A minibinder for cyclic pyranopterin monophosphate synthase, step by step

The surface this binder covers is a mostly helical patch on cyclic pyranopterin monophosphate synthase from Cupriavidus pinatubonensis. Isoleucine, valine and methionine side chains lie among charged ones, with loops and a stretch of strand alongside.

Target sequence: MTQLTHFDTAGQAHMVDVGDKASTHRVAVATGTITMLPDTFALVRDGNAKKGDVLGIARVAAIMATKRTADLIPLCHPIGLTKVAVDFALDEAGSSITCTVRTETRGQTGVEMEALTGVQVALLTIYDMCKAVDRGMVMGNVKLLEKHGGKSGDWVSTPAG

Starting binder, 78 residues: VTLEQFEEVERDNPEKVDELAYLLGRDVSEQDAAAVLAALFRRRFPDVPESEARLIARVALEYARRLRRRGPLNYRPR

Folding the sequences together gives this model.
């Protein structure tokens, strides 16, 4: 039976103590989707073909955000990431863009929050750049897909759920 | 695009320029870093064509990287 780990025996919030954990290779993969109007999607798609536009800027924003996660989430440890990869998949039929962020470190704690933070900021950046023509864009389906390493072992989300 | 216009954007965004120069070649491509700096430039000077802003941004980032090989003095590593 699992318990919430961010509270001490007196019920006060605290950072999880990781001092006894082994330093291991740790990986996380997270994903999320922004859905937009077809005309907005076409602008992003066509600008992406011209290189270095909306998606390129969102990639940089995501990478920067993964490295600032402990500044944003008060109980996260500062983590030295060794690798960050950001990918976008464009779904023309759904007028949506899916961001996938992979984070890696060699350390004592997992990097799930960094991957999730990167995804959220990538989607926010796409929203910010396109909001003048589409304020109704929806950011959603933000979730962890995989995590690897550490004492709790590997976890992979189930398809369709 | 004038040199003075670009220098104004760099002076107004020193931490972003330093961070981009630090990340260049580690986690961020030159193309993506230049896109960010060009977008900052075009927010200040919206009449400048995107391609021109991107070209100048690439030159400025490469120059900044060469001058700041010790890493950003004003940037705290994450």

All structures and outcomes here are computed, not measured, with each effect reflecting how a model rates the interface it predicts. Every step mutates the binder, beginning from the best design so far, and is compared with that design.

Step 1. What do the loop mutations V28L and R78V do to the starting binder?

Prediction: The variant ranks worse. It enlarges one hydrophobic side chain and removes a positive one at the end of the chain. The model cannot place either binder on the target reliably, so contacts offer no explanation. The starting design stays.

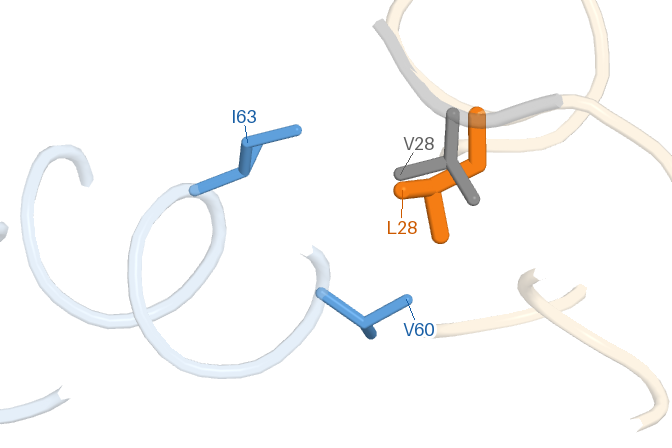
V28L is shown with target V60 and I63, the old side chain in gray, the new one in orange and the target's residues in blue. Each close-up shows one of several predicted models, with close polar atoms joined by dashes; some don't hold up in repeat predictions, and the text doesn't count them.

Step 2. How does the binder fare with A35S in helix 3 and R54A in helix 4?

Prediction: It comes out ahead, and both mutations are carried forward. The model now settles on a placement, in which binder S35 grazes target D53 and I57 while A54 makes no lasting contact. Either the added hydroxyl or the loss of the long, charged arginine could be responsible.

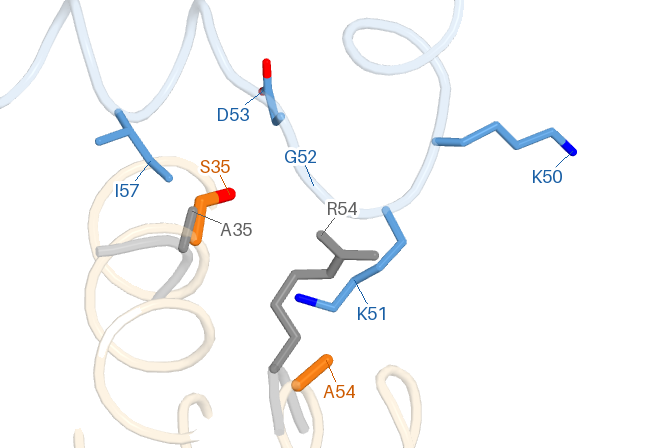
A35S and R54A are shown with target K50, K51, G52, D53 and I57.

Step 3. What follows from A53S and A54P, neighbours in helix 4?

Prediction: Predicted affinity rises sharply, making this the best design so far. Neither position holds a steady contact with the target before or after, so direct contacts do not explain the gain. Proline restricts the backbone and may alter how the helix sits, but its effect cannot be separated from the serine's.

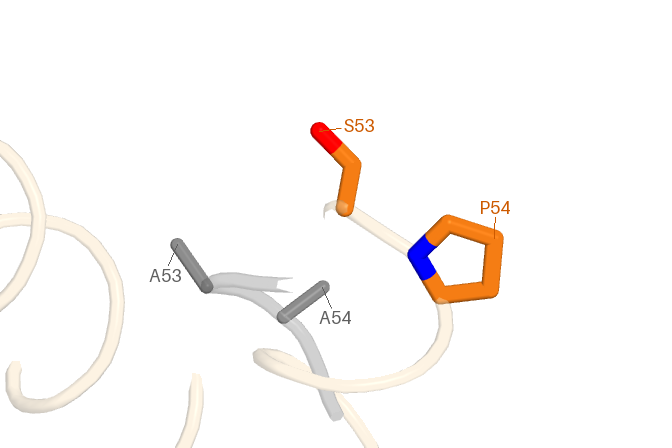
A53S and A54P are shown with the old binder laid onto the new pose and no target residue near enough to draw.

Step 4. What happens with V36H in helix 3?

Prediction: The design ranks far worse. Binder V36 rests against target I57 and V60, and histidine keeps only V60. Binder D32 also loses its contact with target G56, and new hydrogen bonds from binder D27 and S35 do not compensate. A compact hydrophobic side chain probably fits here better than a polar ring.

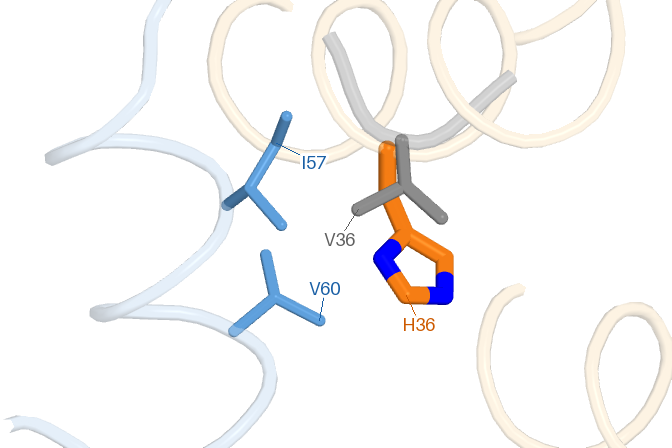
V36H is shown beside target I57 and V60.

Step 5. What about V36S together with A39W, one turn along the same helix?

Prediction: This pair comes out far behind. The binder's new tryptophan lies against target I57 and M129, where alanine only brushed I57, but S36 barely reaches target I57 and V60. Losing the valine's snug fit is a plausible cause, though the bulky tryptophan may contribute.

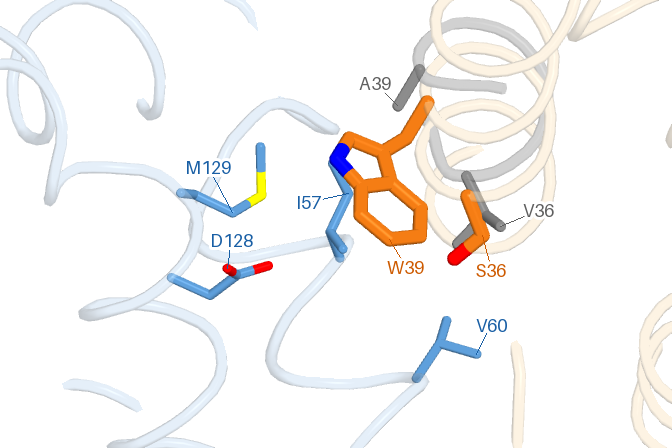
A39W and V36S appear with target I57, V60, D128 and M129.

Step 6. How does helix 3 respond to A33Y and V36Y?

Prediction: Predicted affinity falls steeply. Binder position 33 only skims target V60 either way, while Y36 keeps V60 and loses I57. Other contacts rearrange: some form, but binder L23, V28 and D32 lose their packing with target M64, V60 and G56, respectively. The rings may be too large to fit without shifting the binder.

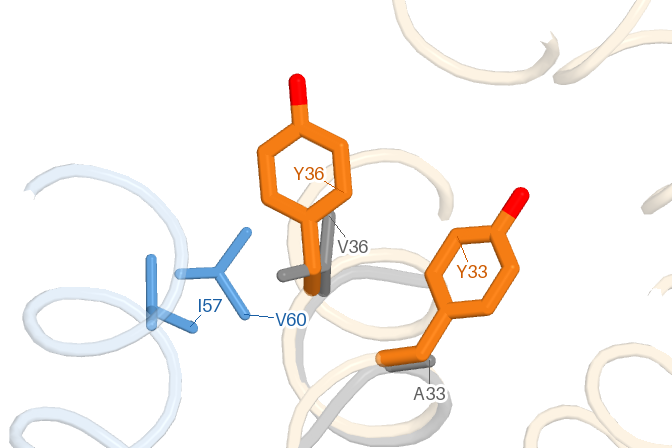
V36Y and A33Y are drawn with target I57 and V60.

Step 7. What is the effect of E19R and L23V in helix 2?

Prediction: By the model, this variant is far less likely to bind. Binder E19 lies against target M64 and forms a salt bridge with R68, whereas arginine puts a positive charge beside that positive residue. Binder L23 touches target I63, M64 and K67, and the shorter valine misses I63. Both repulsion and lost packing could matter.

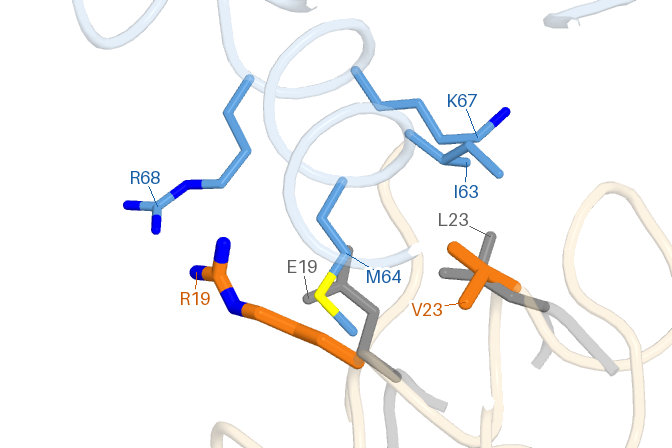
L23V and E19R are shown with target I63, M64, K67 and R68.

Step 8. What does E19I, also in helix 2, do alone?

Prediction: It ranks far worse. Isoleucine preserves the contact with target M64 but cannot form the salt bridge to R68. With no other mutation involved, this suggests that hydrophobic contact alone is not enough at binder position 19, and that the negative charge matters.

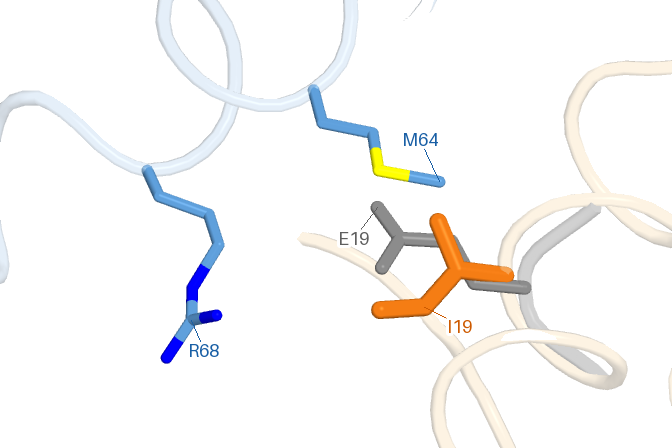
E19I appears beside target M64 and R68.

Step 9. How does D32Q in helix 3 compare?

Prediction: There is a large decrease in predicted affinity. Binder D32 sits against target G56 and makes a salt bridge with R59, while the longer, neutral glutamine only brushes R59 and V60. Glycine has no side chain, which may let a short acid settle close to the target helix and pair with the arginine.

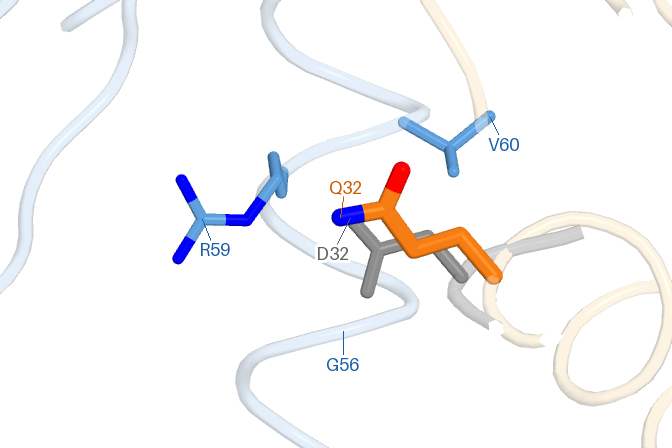
D32Q is drawn with target G56, R59 and V60.

Step 10. Where do Q31L and S35Y, both in helix 3, leave the design?

Prediction: They leave it far behind. Binder position 31 gives up a faint contact with target G52. Where S35 rested on G52, tyrosine spreads over target K51, G52 and G56 and hydrogen bonds to the K51 backbone. Binder D32 loses G56, so the ring may gain its contacts at a neighbour's expense, though neither mutation is tested alone.

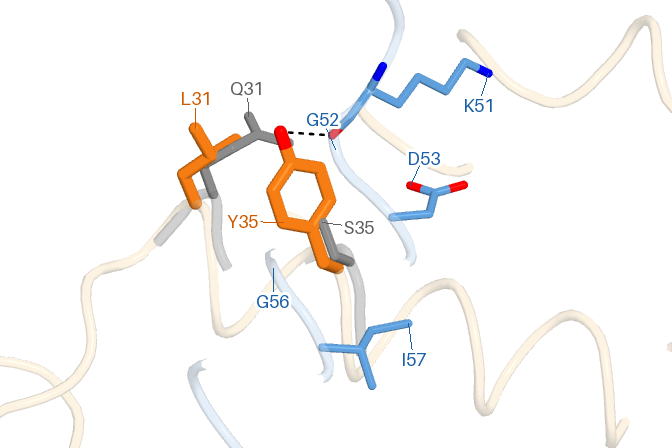
S35Y and Q31L are shown with target K51, G52, D53, G56 and I57.

Step 11. What comes of D27F, in the loop between helices 2 and 3, combined with S35D?

Prediction: The combination ranks far worse. Phenylalanine keeps the contact with target I63 and reaches the stretch from L81 to V84, but gives up the aspartate's salt bridge to K67. Binder D35 brings a negative charge near target D53, and binder D32 slips off target G56. Either change in charge could outweigh the added packing.

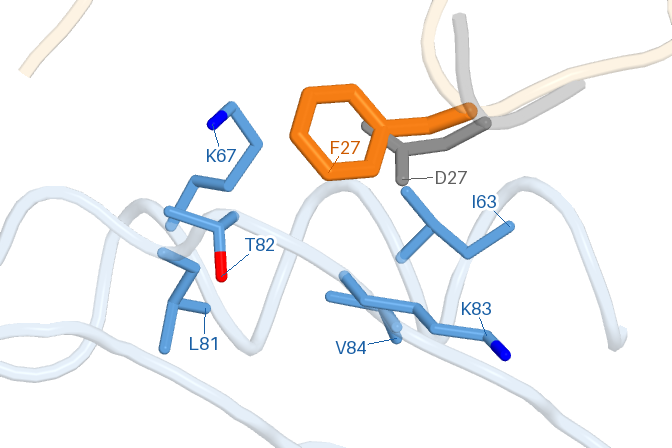
D27F appears with target I63, K67 and L81 through V84.

Step 12. What if K16W in helix 2 is paired with D32F in helix 3?

Prediction: Binding becomes far less likely by the model, which can no longer place the binder reliably. Binder K16 had only light contact with target M64, whereas D32 paired with target R59. Removing that acid is a reasonable suspect given step 9, but there are no trustworthy new contacts to examine.

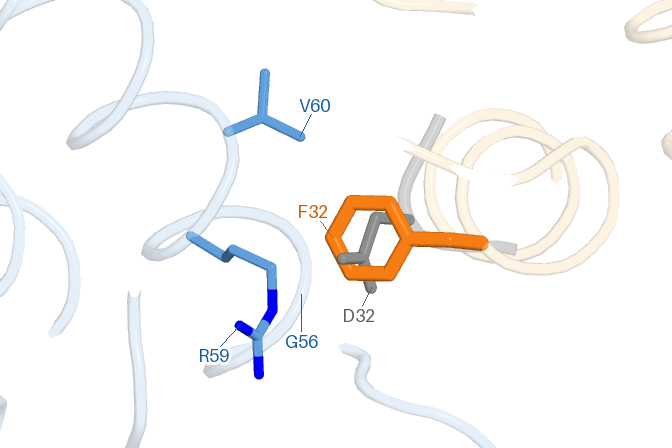
D32F is shown with target G56, R59 and V60.

Step 13. What does A57R in helix 4 change?

Prediction: Predicted affinity increases, and this replaces the step 3 design as the best so far. Alanine had no lasting target contact, while arginine lightly touches target K51 and D53. Hydrogen bonds also appear from binder D27 to the backbone of target V84 and from binder S35 to target D53. The arginine may help the binder settle, although both bonds also formed in step 4 and so do not guarantee a gain.

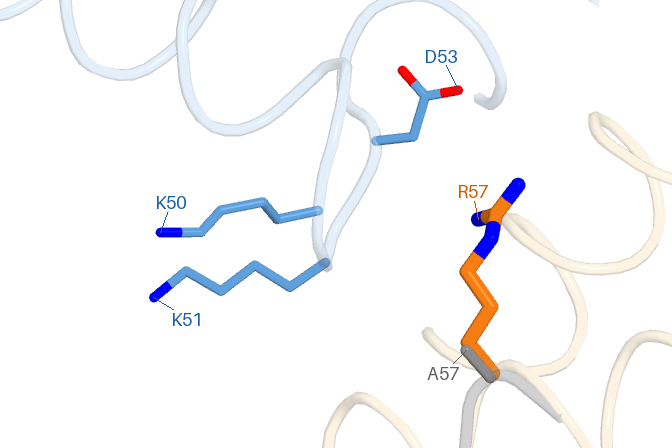
A57R is drawn with target K50, K51 and D53.

Step 14. How does the loop mutation D27H fare?

Prediction: It comes out behind. Histidine lies against target I63, K67 and K83, but lacks the aspartate's salt bridge to K67 and its hydrogen bond to the V84 backbone. Packing by a mostly neutral ring seems an incomplete substitute for those polar contacts.

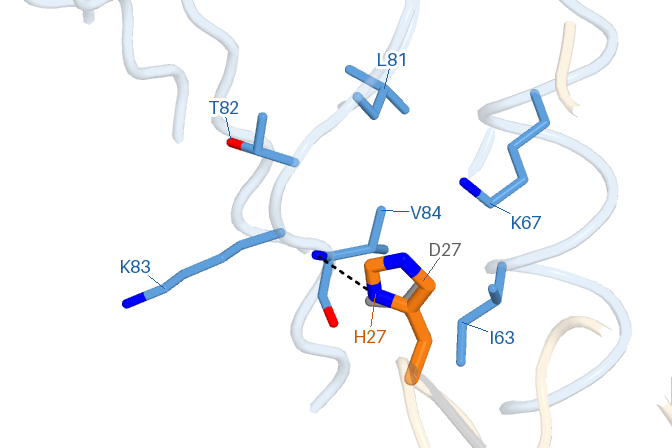
D27H is shown with target I63, K67 and L81 through V84.

Step 15. What results from E19V in helix 2 with V36W in helix 3?

Prediction: Predicted affinity falls a long way. Binder V19 retains target M64 but loses the salt bridge to R68, and W36 trades target I57 for M64 while keeping V60. Some contacts form elsewhere, but binder V28 loses target V60 and binder D32 loses target G56. Earlier single mutations suggest that both positions could contribute to the fall.

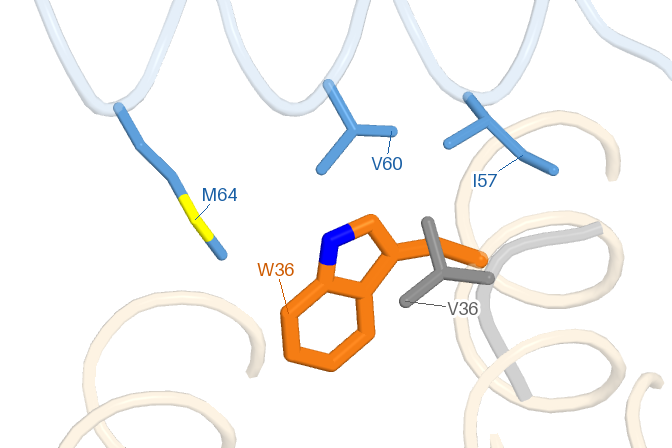
V36W appears with target I57, V60 and M64.

Step 16. What do D27E in the loop and S35A in helix 3 do together?

Prediction: The design ranks about the same, and the mutations are not kept. Glutamate preserves the salt bridge to target K67 and touches I63 and V84, without the backbone hydrogen bond. Alanine exchanges the hydrogen bond to target D53 for contact with I57, and binder V28 loses target I63. Unless opposing effects cancel, the charge pair appears more important than either hydrogen bond.

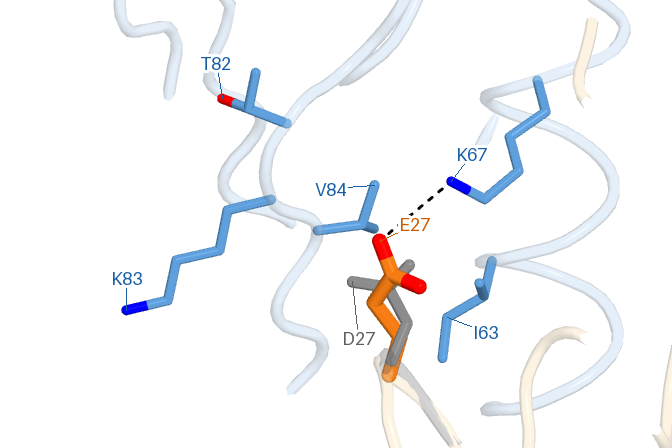
D27E is drawn with target I63, K67, T82, K83 and V84.

Step 17. How do the loop mutations D27L and R78N compare?

Prediction: Together they rank worse. Leucine touches target I63, K83 and V84 but makes neither the K67 salt bridge nor the backbone hydrogen bond. Asparagine removes a positive charge near target R68, yet gives up packing there and a salt bridge with D71. Binder S35 also loses its bond to target D53. Either missing charge pair could account for the decline.

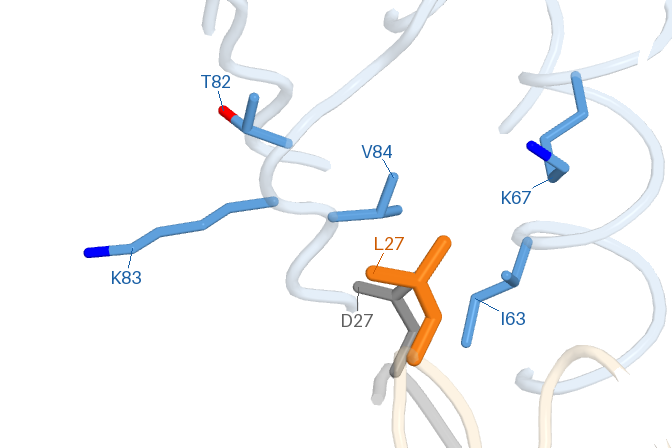
D27L is shown with target I63, K67, T82, K83 and V84.

Step 18. What happens with E19G in helix 2?

Prediction: The variant comes out far behind. Glycine hardly reaches target M64, offers nothing to R68 and may also loosen the binder's helix. Every replacement tried at position 19 removes the salt bridge, making that loss the simplest shared explanation.

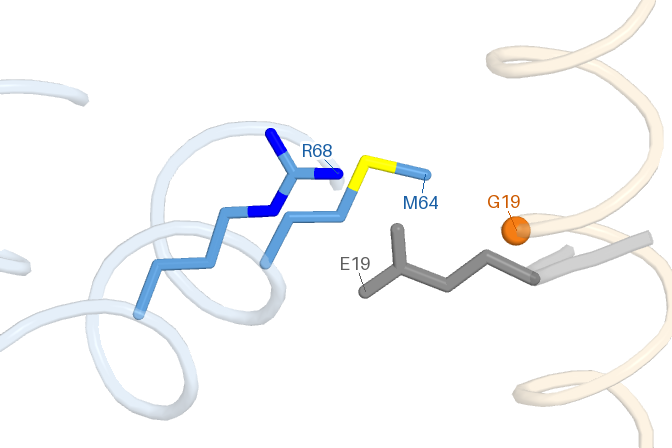
E19G appears beside target M64 and R68.

Step 19. What is the effect of L23V in helix 2 with D32L in helix 3?

Prediction: Predicted affinity decreases greatly. Valine again misses target I63, and leucine lies against target G56 and R59 without a salt bridge. Binder D27 and S35 lose their hydrogen bonds, and V36 loses target I57. The missing acid fits the result of step 9, though L23V may share responsibility.

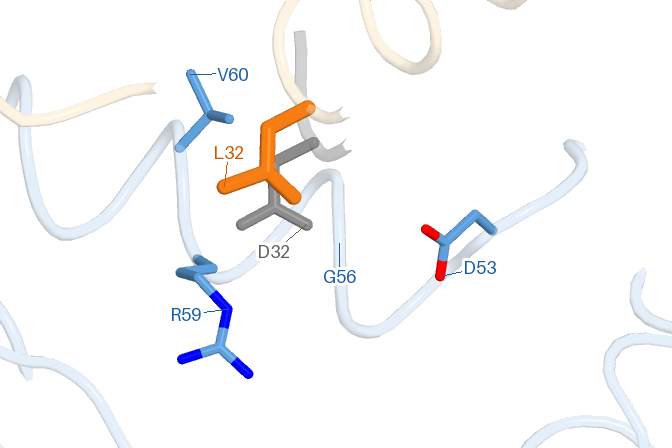
D32L is drawn with target D53, G56, R59 and V60.

Which design ranks best overall?

It is the design from step 13, which ranks far better than the start and differs from it by A35S, A53S, R54P and A57R. The model is confident of its interface.

Final sequence: VTLEQFEEVERDNPEKVDELAYLLGRDVSEQDAASVLAALFRRRFPDVPESESPLIRRVALEYARRLRRRGPLNYRPR

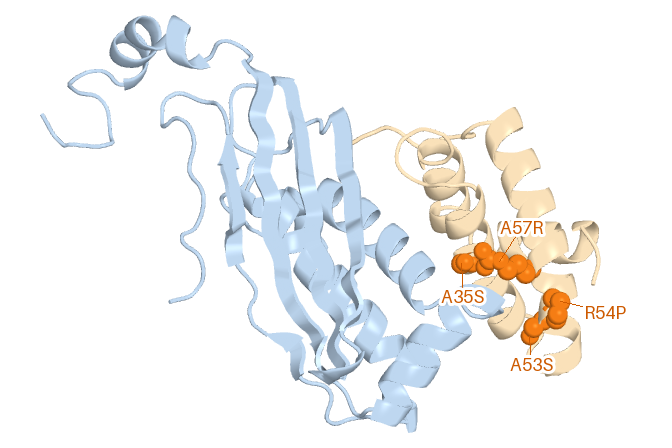
The whole final complex is shown with the target in pale blue, the binder in pale orange and the side chains that differ from the start as orange spheres.

What does this target want from a binder?

The predictions favor compact hydrophobic contacts flanked by acids. Binder E19, D27 and D32 pair with target R68, K67 and R59, respectively. Single mutations that remove the acid are very costly at 19 and 32 and less so at 27, where glutamate also appears acceptable. Binder L23, V28 and V36 cover target I57, V60, I63 and M64. The case for a small hydrophobic side chain is clearest at 36, since 23 and 28 are changed only alongside other positions.

At the edges, binder E50 and R78 form salt bridges with target K51 and D71, though neither is tested alone. The predictions also favor a small, neutral residue at binder position 35, arginine at 57, and S53 with P54, a pair that makes no steady target contact.

By the model, the things to avoid are removing the acids, adding like charges opposite target R68 or D53, and putting large rings at binder positions 35 or 36. In these variants, extra hydrophobic contact never makes up for a lost salt bridge.